A binder for this site on the bacterial phosphocarrier protein HPr had to meet two kinds of chemistry side by side: a helical surface bearing methionine and other nonpolar side chains, and a neighboring strand and loop offering polar groups. The starting binder was an antibody Fv. All structures and outcomes described here were computational predictions, not measurements.

Target sequence: MTTKDITIGIQTGLEARPVAVCVQVASQFQSKIYVEHGNVKVNAKSIMGMMTLGLASGETVTVTAEGEDEVQAIDKIEEYLSNNAE

Starting Fv: VH: QVQLQESGPGLVKPSETLSVTCTVSGGSISGRLVIWGWIRQPPGKGLEWIGSIFSTGFSFYNPSLKSRVTISVDTSKNQFSLKLSSVTAADTAVYYCARGRLYGDESGTYDDNVAFDHWGQGTLVTVSS VL: DIQMTQSPSTLSASVGDSVTITCRASQSISNSLAWYQQKPGKAPKLLIYKASSLQSGVPSRFSGSGSGTEFTLTISSLQPDDFATYYCQQFSDLTITFGQGTKLEIK

Predicted structure:
């Protein structure tokens, strides 16, 4: 199980399109993947779960992955969430 | 405790825009783990989901209606609204607003489990020339 | 787009009977299914969420089961208040779909 704190670098925050991309990225992996902010934990492969977080740029989330590809999953999700949107 | 109330014109002419507003009381429209939905029911027929919106402004729609529907939220008024353009007699229905809640799984993790736990009383909108 | 098929369309039963209503999804929806009761002239009322979880205030004679593509609502020991129309509802791929409804009538 791999856990990492990631700061949202996407300029708009986690609005509809960035959420859809993040869910697509997470769904490429076999691992179970979770995103936590505050007292709310959501499935990273769920658009509904991810949208309910409503996260702004500069906020920090805790991402956890558990499975054979957990390290690769965390690395790819961090790469996406940390990037600044143009 | 949360209560929802639909309001708007009960009669709309064909080809015009149907507009209904939902006022939320006894709780805030802003919040996590909820969506705000519009569902309609033609007289004597079943329920049809039109679309839903998060308090952040993200909306999603029934694919069959998407080209004609706009849902919006005004958190300062604790309201959300439906607009349906280019109406015909087929759009005559009772229009319900509802609160949808996300439910966690056995581990307390939230995903795609959503159900509408509070409903307005509904308002009949008739499309007639 | 996921289609929901609800059966039967109409069901006649007597007070005290047990009845089962079925909802079938065209693709797996895991346990993302809810059941609603609606009486004439009233808004729907949530009965069951997550396929089998009973909403607060709903009598224990209502129960839900199923996972994947086939789901059932069971009402044991029918009461006069239970004669209504029942709808299933799913969520998948940013789309919410209701079944066509089952009207439960007094025999």

The prefixes H: and L: denote the binder's heavy and light chains, and unprefixed residues belong to the target. Numbering is sequential along each chain. Each variant was compared with the parent sequence, the best design up to that point.

With Y to R at position H:110, in CDR-H3, predicted engagement with the target faded sharply. The tyrosine had rested against V40 while its backbone hydrogen-bonded to that of K41 and N43, pairing the loop with a target strand. The variant could not be placed reliably, although a positive charge near K41 may have been unfavorable.

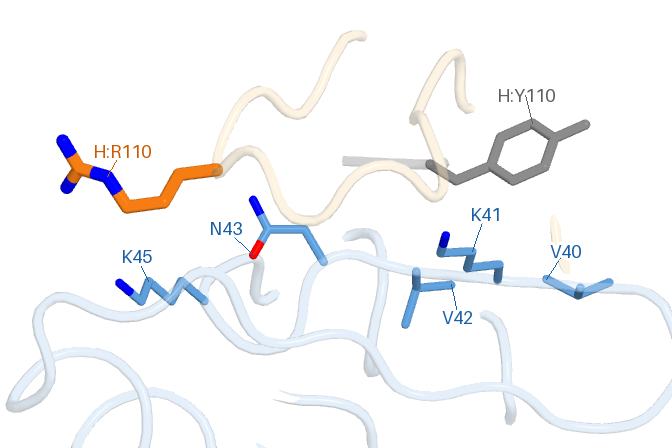
Y to R at H:110, overlaid on the parent pose near V40, K41, V42 and N43, with the old side chain gray, the new one orange and target residues blue. Throughout, dashed lines are the polar contacts of just the one model drawn; the text goes by what most predictions agree on, which may be fewer bonds.

As for T to V at position H:109, the binder was predicted to bind better. Both side chains lay against Y34, K41, V42 and N43. Valine has nearly the shape of threonine, with a methyl replacing the hydroxyl, so it probably suited this strand surface by sparing the cost of burying a polar group. This variant became the parent sequence.

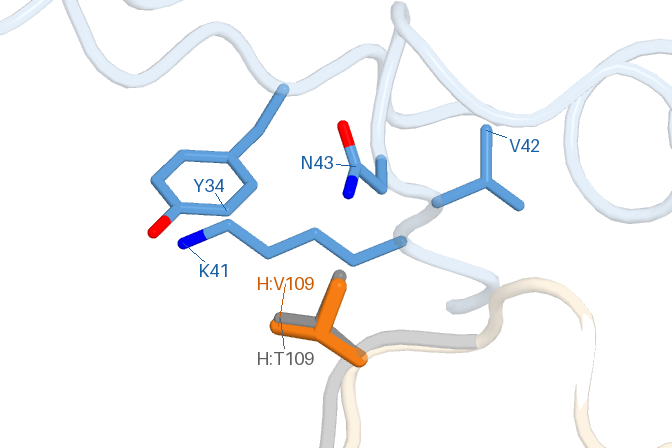
T to V at H:109, with Y34, K41, V42 and N43.

When F to Y at position H:60, Y to D at position H:110 and L to I at position L:94 were combined, the modelled hold loosened greatly. The original residues had contacted M48 from CDR-H2, the strand from CDR-H3 and I47 from CDR-L3, respectively. No dependable pose emerged. Aspartate beside the nonpolar V40 was a plausible liability, but the changes could not be separated.

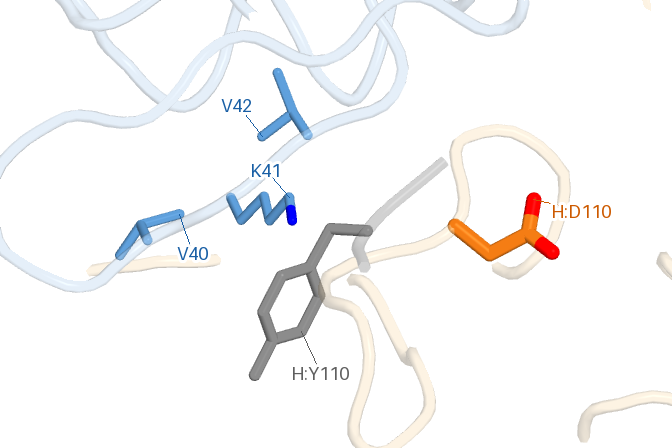
Y to D at H:110, overlaid on the parent pose near V40, K41 and V42.

For Y to I at position H:110, engagement likely remained steady. Isoleucine preserved the backbone pairing with K41 and N43 and leaned on V42 instead of V40. The aromatic ring therefore seemed dispensable when another hydrophobic, strand-compatible residue took its place. The parent sequence was retained.

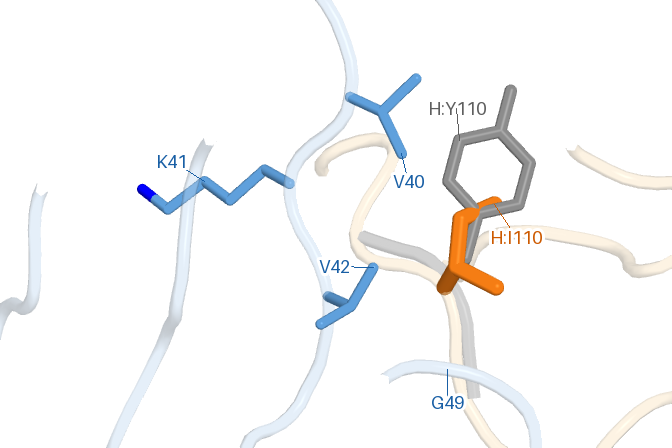
Y to I at H:110, with V40, K41, V42 and G49.

Given R to Q at position H:32, F to L at position H:54 and V to I at position H:109, the binder was expected to bind about as well as before. In CDR-H1, arginine had hydrogen-bonded to the H37 side chain and the backbone of H37 and L53, and packed against L53. Glutamine kept only the L53 backbone bond. In CDR-H2, leucine retained M51 and T52 but lost M48, while H:I109 matched the valine's contacts. The H:L33 backbone bond to T52 and H:V114 packing against M48 also disappeared. The contacts did not explain why these losses were tolerated, and the variant was not adopted.

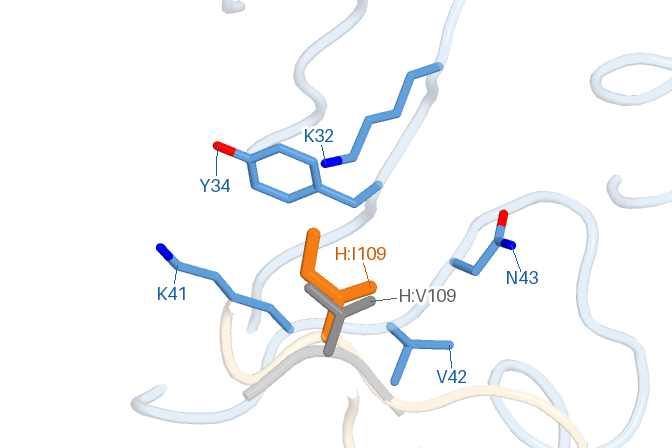
V to I at H:109, with K32, Y34, K41, V42 and N43.

With R to N at position H:32, F to V at position H:58 and D to F at position H:112 all present, the predicted hold weakened drastically. In the parent sequence, H:R32 reached H37 and L53, H:F58 in CDR-H2 covered A16 and M51, and H:D112 in CDR-H3 hydrogen-bonded to S46 and lay against M48. The variant had no trustworthy pose, and any of these changes could have contributed.

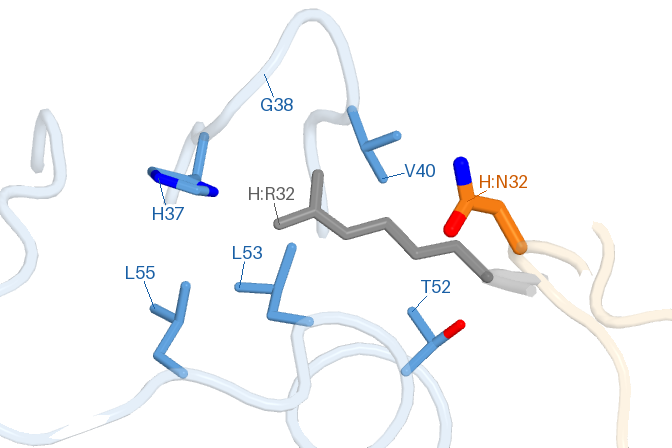
R to N at H:32, overlaid on the parent pose near H37, V40, T52 and L53.

After R to A at position H:32 alone, computed engagement fell steeply. Alanine only grazed T52, giving up the arginine's hydrogen bonds and its packing against L53. A methyl group has neither the reach nor the donors to serve H37 and L53, which probably accounted for the loss.

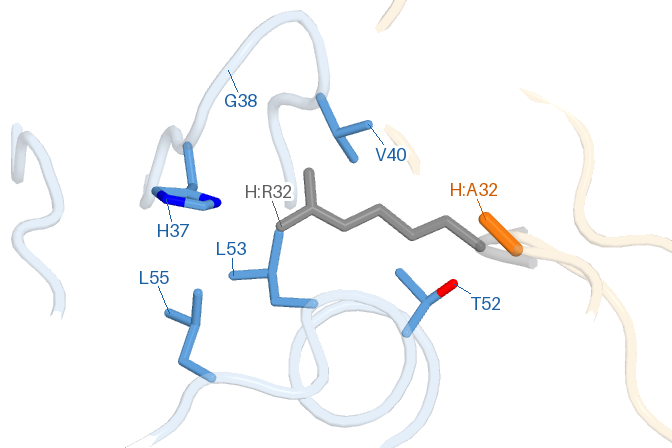
R to A at H:32, with H37, V40, T52 and L53.

As for L to Q at position H:33, the binder ended up with weaker predicted binding. The leucine's backbone had hydrogen-bonded to T52, whereas glutamine made only marginal contact there. The adjacent H:R32 also lost its bonds to H37, suggesting that leucine helped position CDR-H1 for its neighbor.

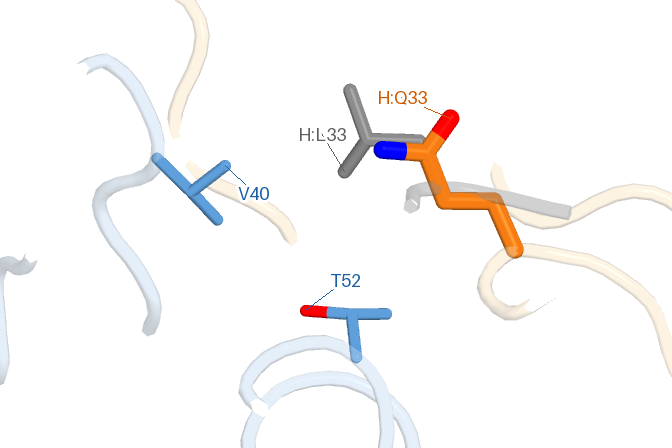
L to Q at H:33, with V40 and T52.

Once D to Q at position H:111 was introduced into CDR-H3, the hold was predicted to loosen. Aspartate had merely brushed N43, S46, M48 and G49. Glutamine packed against and hydrogen-bonded to N43, its backbone bonded to S46, and H:F58 gained contact with I47. However, H:D112 lost its bond to S46. The longer side chain may have made its contacts at the expense of a more useful neighboring one.

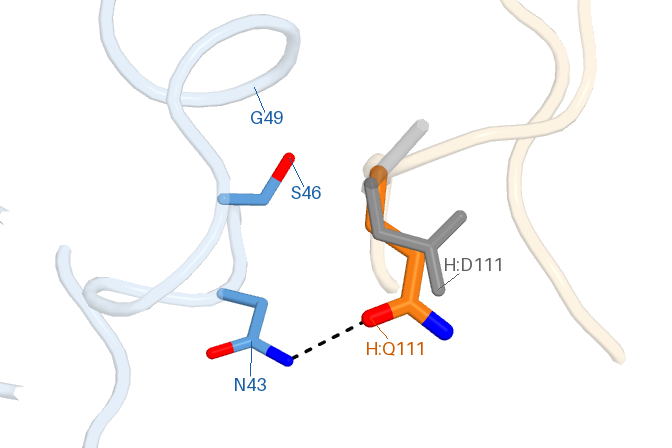
D to Q at H:111, with N43, S46 and G49.

The variant carrying P in place of Y at position H:110 showed much less modelled engagement. The backbone pairing with K41 and N43 vanished, leaving only glancing contacts, and new packing of H:R32 against V40 did not compensate. Proline lacks an amide hydrogen and restricts the backbone, making it a poor partner for a strand edge.

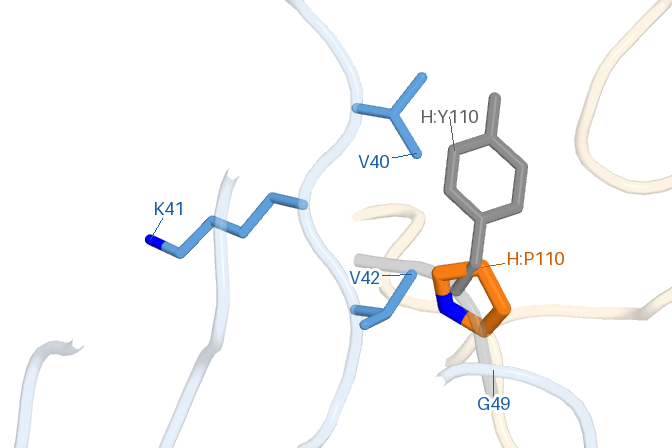
Y to P at H:110, with V40, K41, V42 and G49.

With D to L at position H:112, the binder was predicted to bind far worse. Leucine could not reproduce the hydrogen bond to S46 and made no lasting target contact, even with M48. Although H:F58 gained I47 and H:D111 gained S46, both H:V109 and H:Y110 lost their interactions with N43, and H:R32 lost its bond to the H37 side chain. A polar link to S46 apparently helped seat the loop.

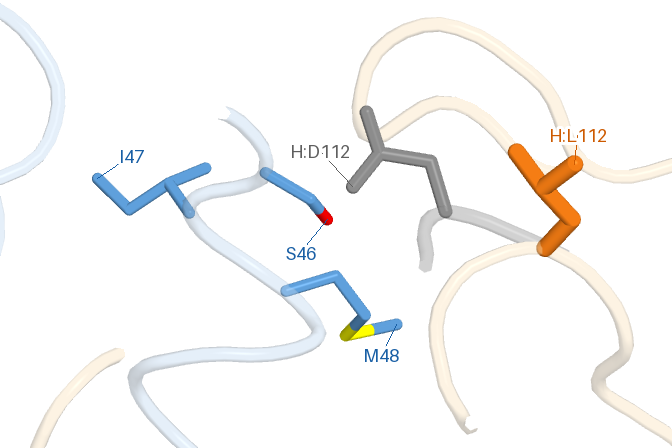
D to L at H:112, with S46, I47 and M48.

When R to V at position H:32 was present, the expected hold slackened severely. Like alanine, valine scarcely reached T52 and replaced none of the interactions with H37 or L53. Nonpolar bulk close to the backbone seemed no substitute for a long hydrogen-bond donor.

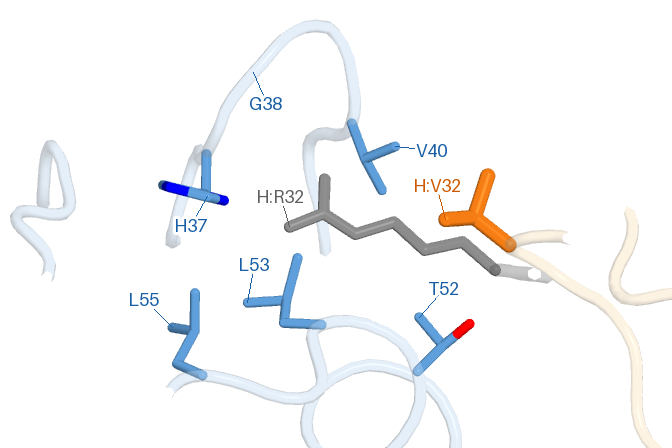
R to V at H:32, with H37, V40, T52 and L53.

For F to Y at position H:58, engagement likely declined. Both rings packed against A16 and M51, so the contacts alone did not explain the difference. The added hydroxyl may have paid a desolvation cost on this nonpolar patch without finding a partner.

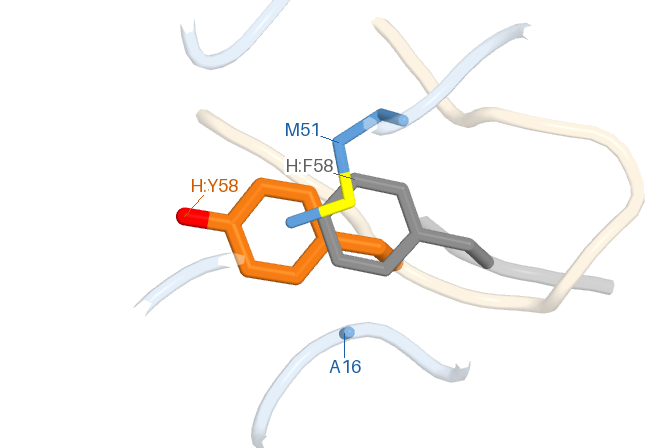
F to Y at H:58, with A16 and M51.

As for D to S at position H:111, predicted binding improved. Serine, like aspartate, only skimmed N43, S46, M48 and G49, and H:V114 lost contact with M48, so no new interaction accounted for the gain. Since glutamine had fared worse, removing the charge was not sufficient, and small size probably mattered too. The change was carried forward alongside H:V109.

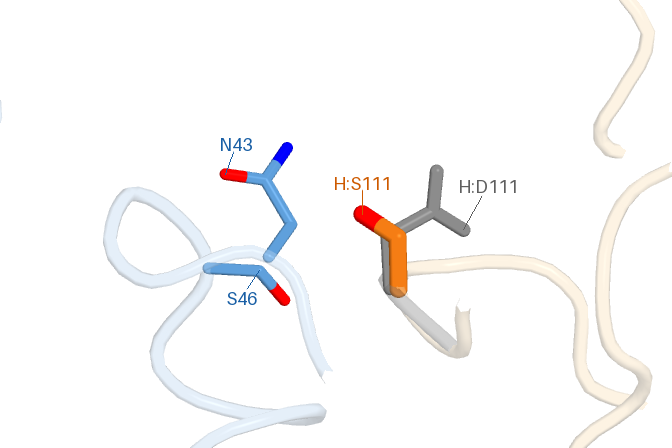
D to S at H:111, with N43 and S46.

With L to Y at position H:102, D to Q at position H:112 and F to L at position L:91 together, the modelled hold tightened. In CDR-H3, tyrosine kept the leucine's packing against M48 and T52 and added a hydrogen bond to the M48 backbone. Glutamine preserved the S46 bond and packed against M48, while L:L91 in CDR-L3 maintained its M48 contact. In addition, H:S111 bonded to S46 and L:L94 reached M48. Fuller enclosure of this methionine, with polar groups satisfied nearby, was a plausible explanation, though no single change could be credited. All three entered the parent sequence.

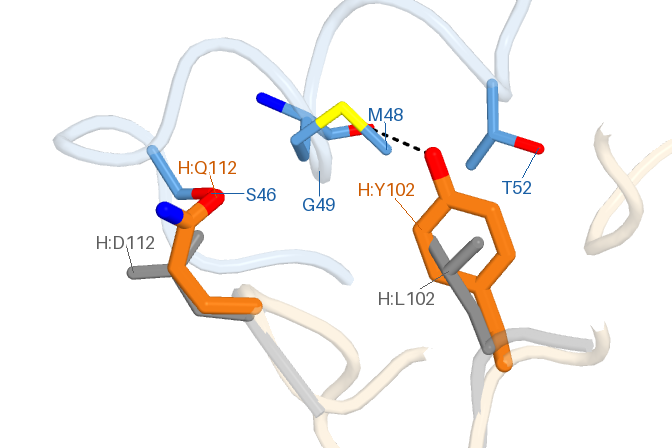
L to Y at H:102 and D to Q at H:112, with S46, M48, G49 and T52.

Upon combining L to G at position H:33, S to D at position H:111 and Q to D at position H:112, computed engagement dropped markedly. The pose shifted. Glycine kept a backbone bond to T52 but lacked the leucine's packing against V40, and H:R32 lost H37 altogether. H:D111 lost the serine's bond to S46, although H:D112 retained its S46 and M48 contacts and bonded to the M48 backbone. A more flexible CDR-H1 and the restored adjacent negative charges were both possible causes.

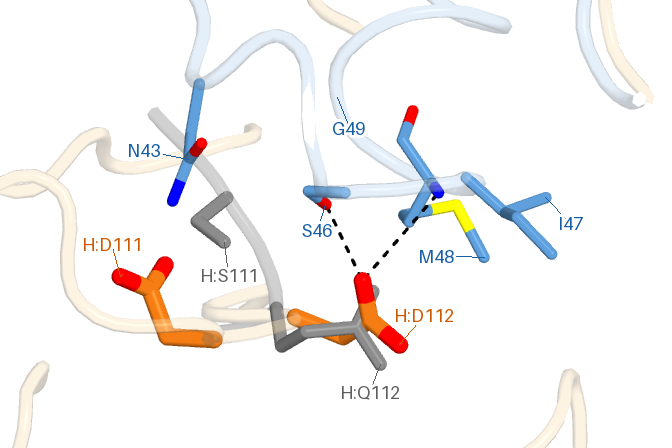
Q to D at H:112 and S to D at H:111, with N43, S46, I47, M48 and G49.

Following F to S at position H:60, the binder was expected to bind much as before. The ring's packing against M48 disappeared, and serine made no persistent contact. Meanwhile, the H:S111 backbone bonded to S46, and H:Q112 bonded to the M48 backbone. Either these interactions compensated or the ring had contributed little. The parent sequence stayed unchanged.

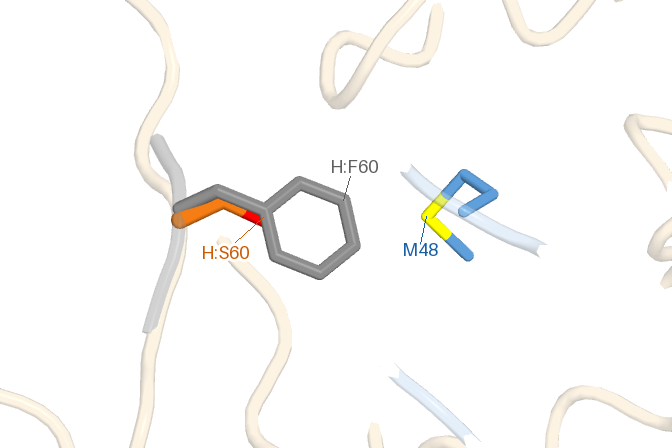
F to S at H:60, with M48.

When I to T at position H:35, S to G at position H:111 and Q to E at position H:112 were made together, the predicted hold loosened substantially. In CDR-H1, threonine gave up the isoleucine's contact with M48. Neither glycine nor glutamate kept a hydrogen bond to S46, and glutamate also lost M48 packing. H:Y110 regained V40, but H:R32 lost some of its interactions with H37 and L53. The losses were too widespread to assign to one change.

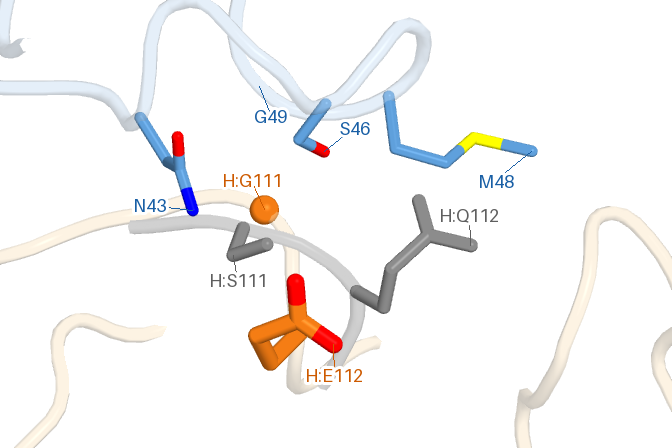
S to G at H:111 and Q to E at H:112, with N43, S46, M48 and G49.

The best design overall carried H:Y102, H:V109, H:S111, H:Q112 and L:L91. It was predicted to bind far better than the starting Fv, and its interface was modelled with confidence.

Final Fv: VH: QVQLQESGPGLVKPSETLSVTCTVSGGSISGRLVIWGWIRQPPGKGLEWIGSIFSTGFSFYNPSLKSRVTISVDTSKNQFSLKLSSVTAADTAVYYCARGRYYGDESGVYSQNVAFDHWGQGTLVTVSS VL: DIQMTQSPSTLSASVGDSVTITCRASQSISNSLAWYQQKPGKAPKLLIYKASSLQSGVPSRFSGSGSGTEFTLTISSLQPDDFATYYCQQLSDLTITFGQGTKLEIK

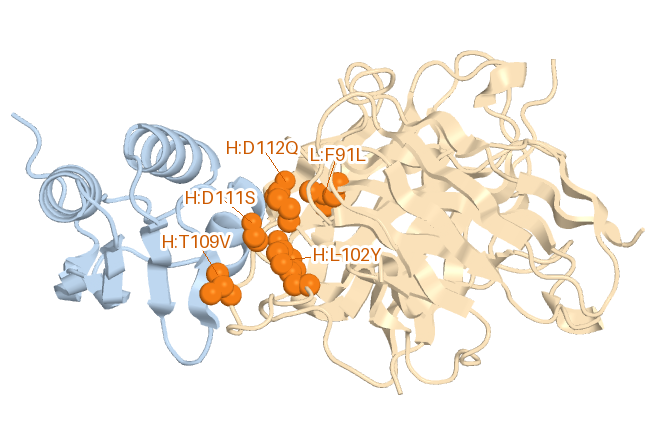
The final complex, with the target pale blue, the binder pale orange and side chains differing from the start as orange spheres.

Overall, the predictions favored a largely nonpolar enclosure of M48, M51 and T52, flanked by hydrogen bonds. H:I35, H:F54, H:Y102, L:L91 and L:L94 surrounded M48, while the ring at H:60 appeared replaceable. Against A16 and M51, phenylalanine was preferred to tyrosine at H:58. Along the target strand, the favored arrangement was a branched nonpolar residue at H:109 and tyrosine or isoleucine at H:110, with backbone pairing to K41 and N43 intact. Near S46, it was a small neutral residue such as serine at H:111 and a hydrogen-bonding side chain at H:112, where glutamine served in the best combination. H37 and L53 were well served by a long donor at H:32, supported by leucine at H:33; glutamine at H:32 was tolerated in one combination. The predictions argued against short nonpolar residues at H:32, proline or arginine at H:110, glutamine at H:33 or H:111, and leucine at H:112.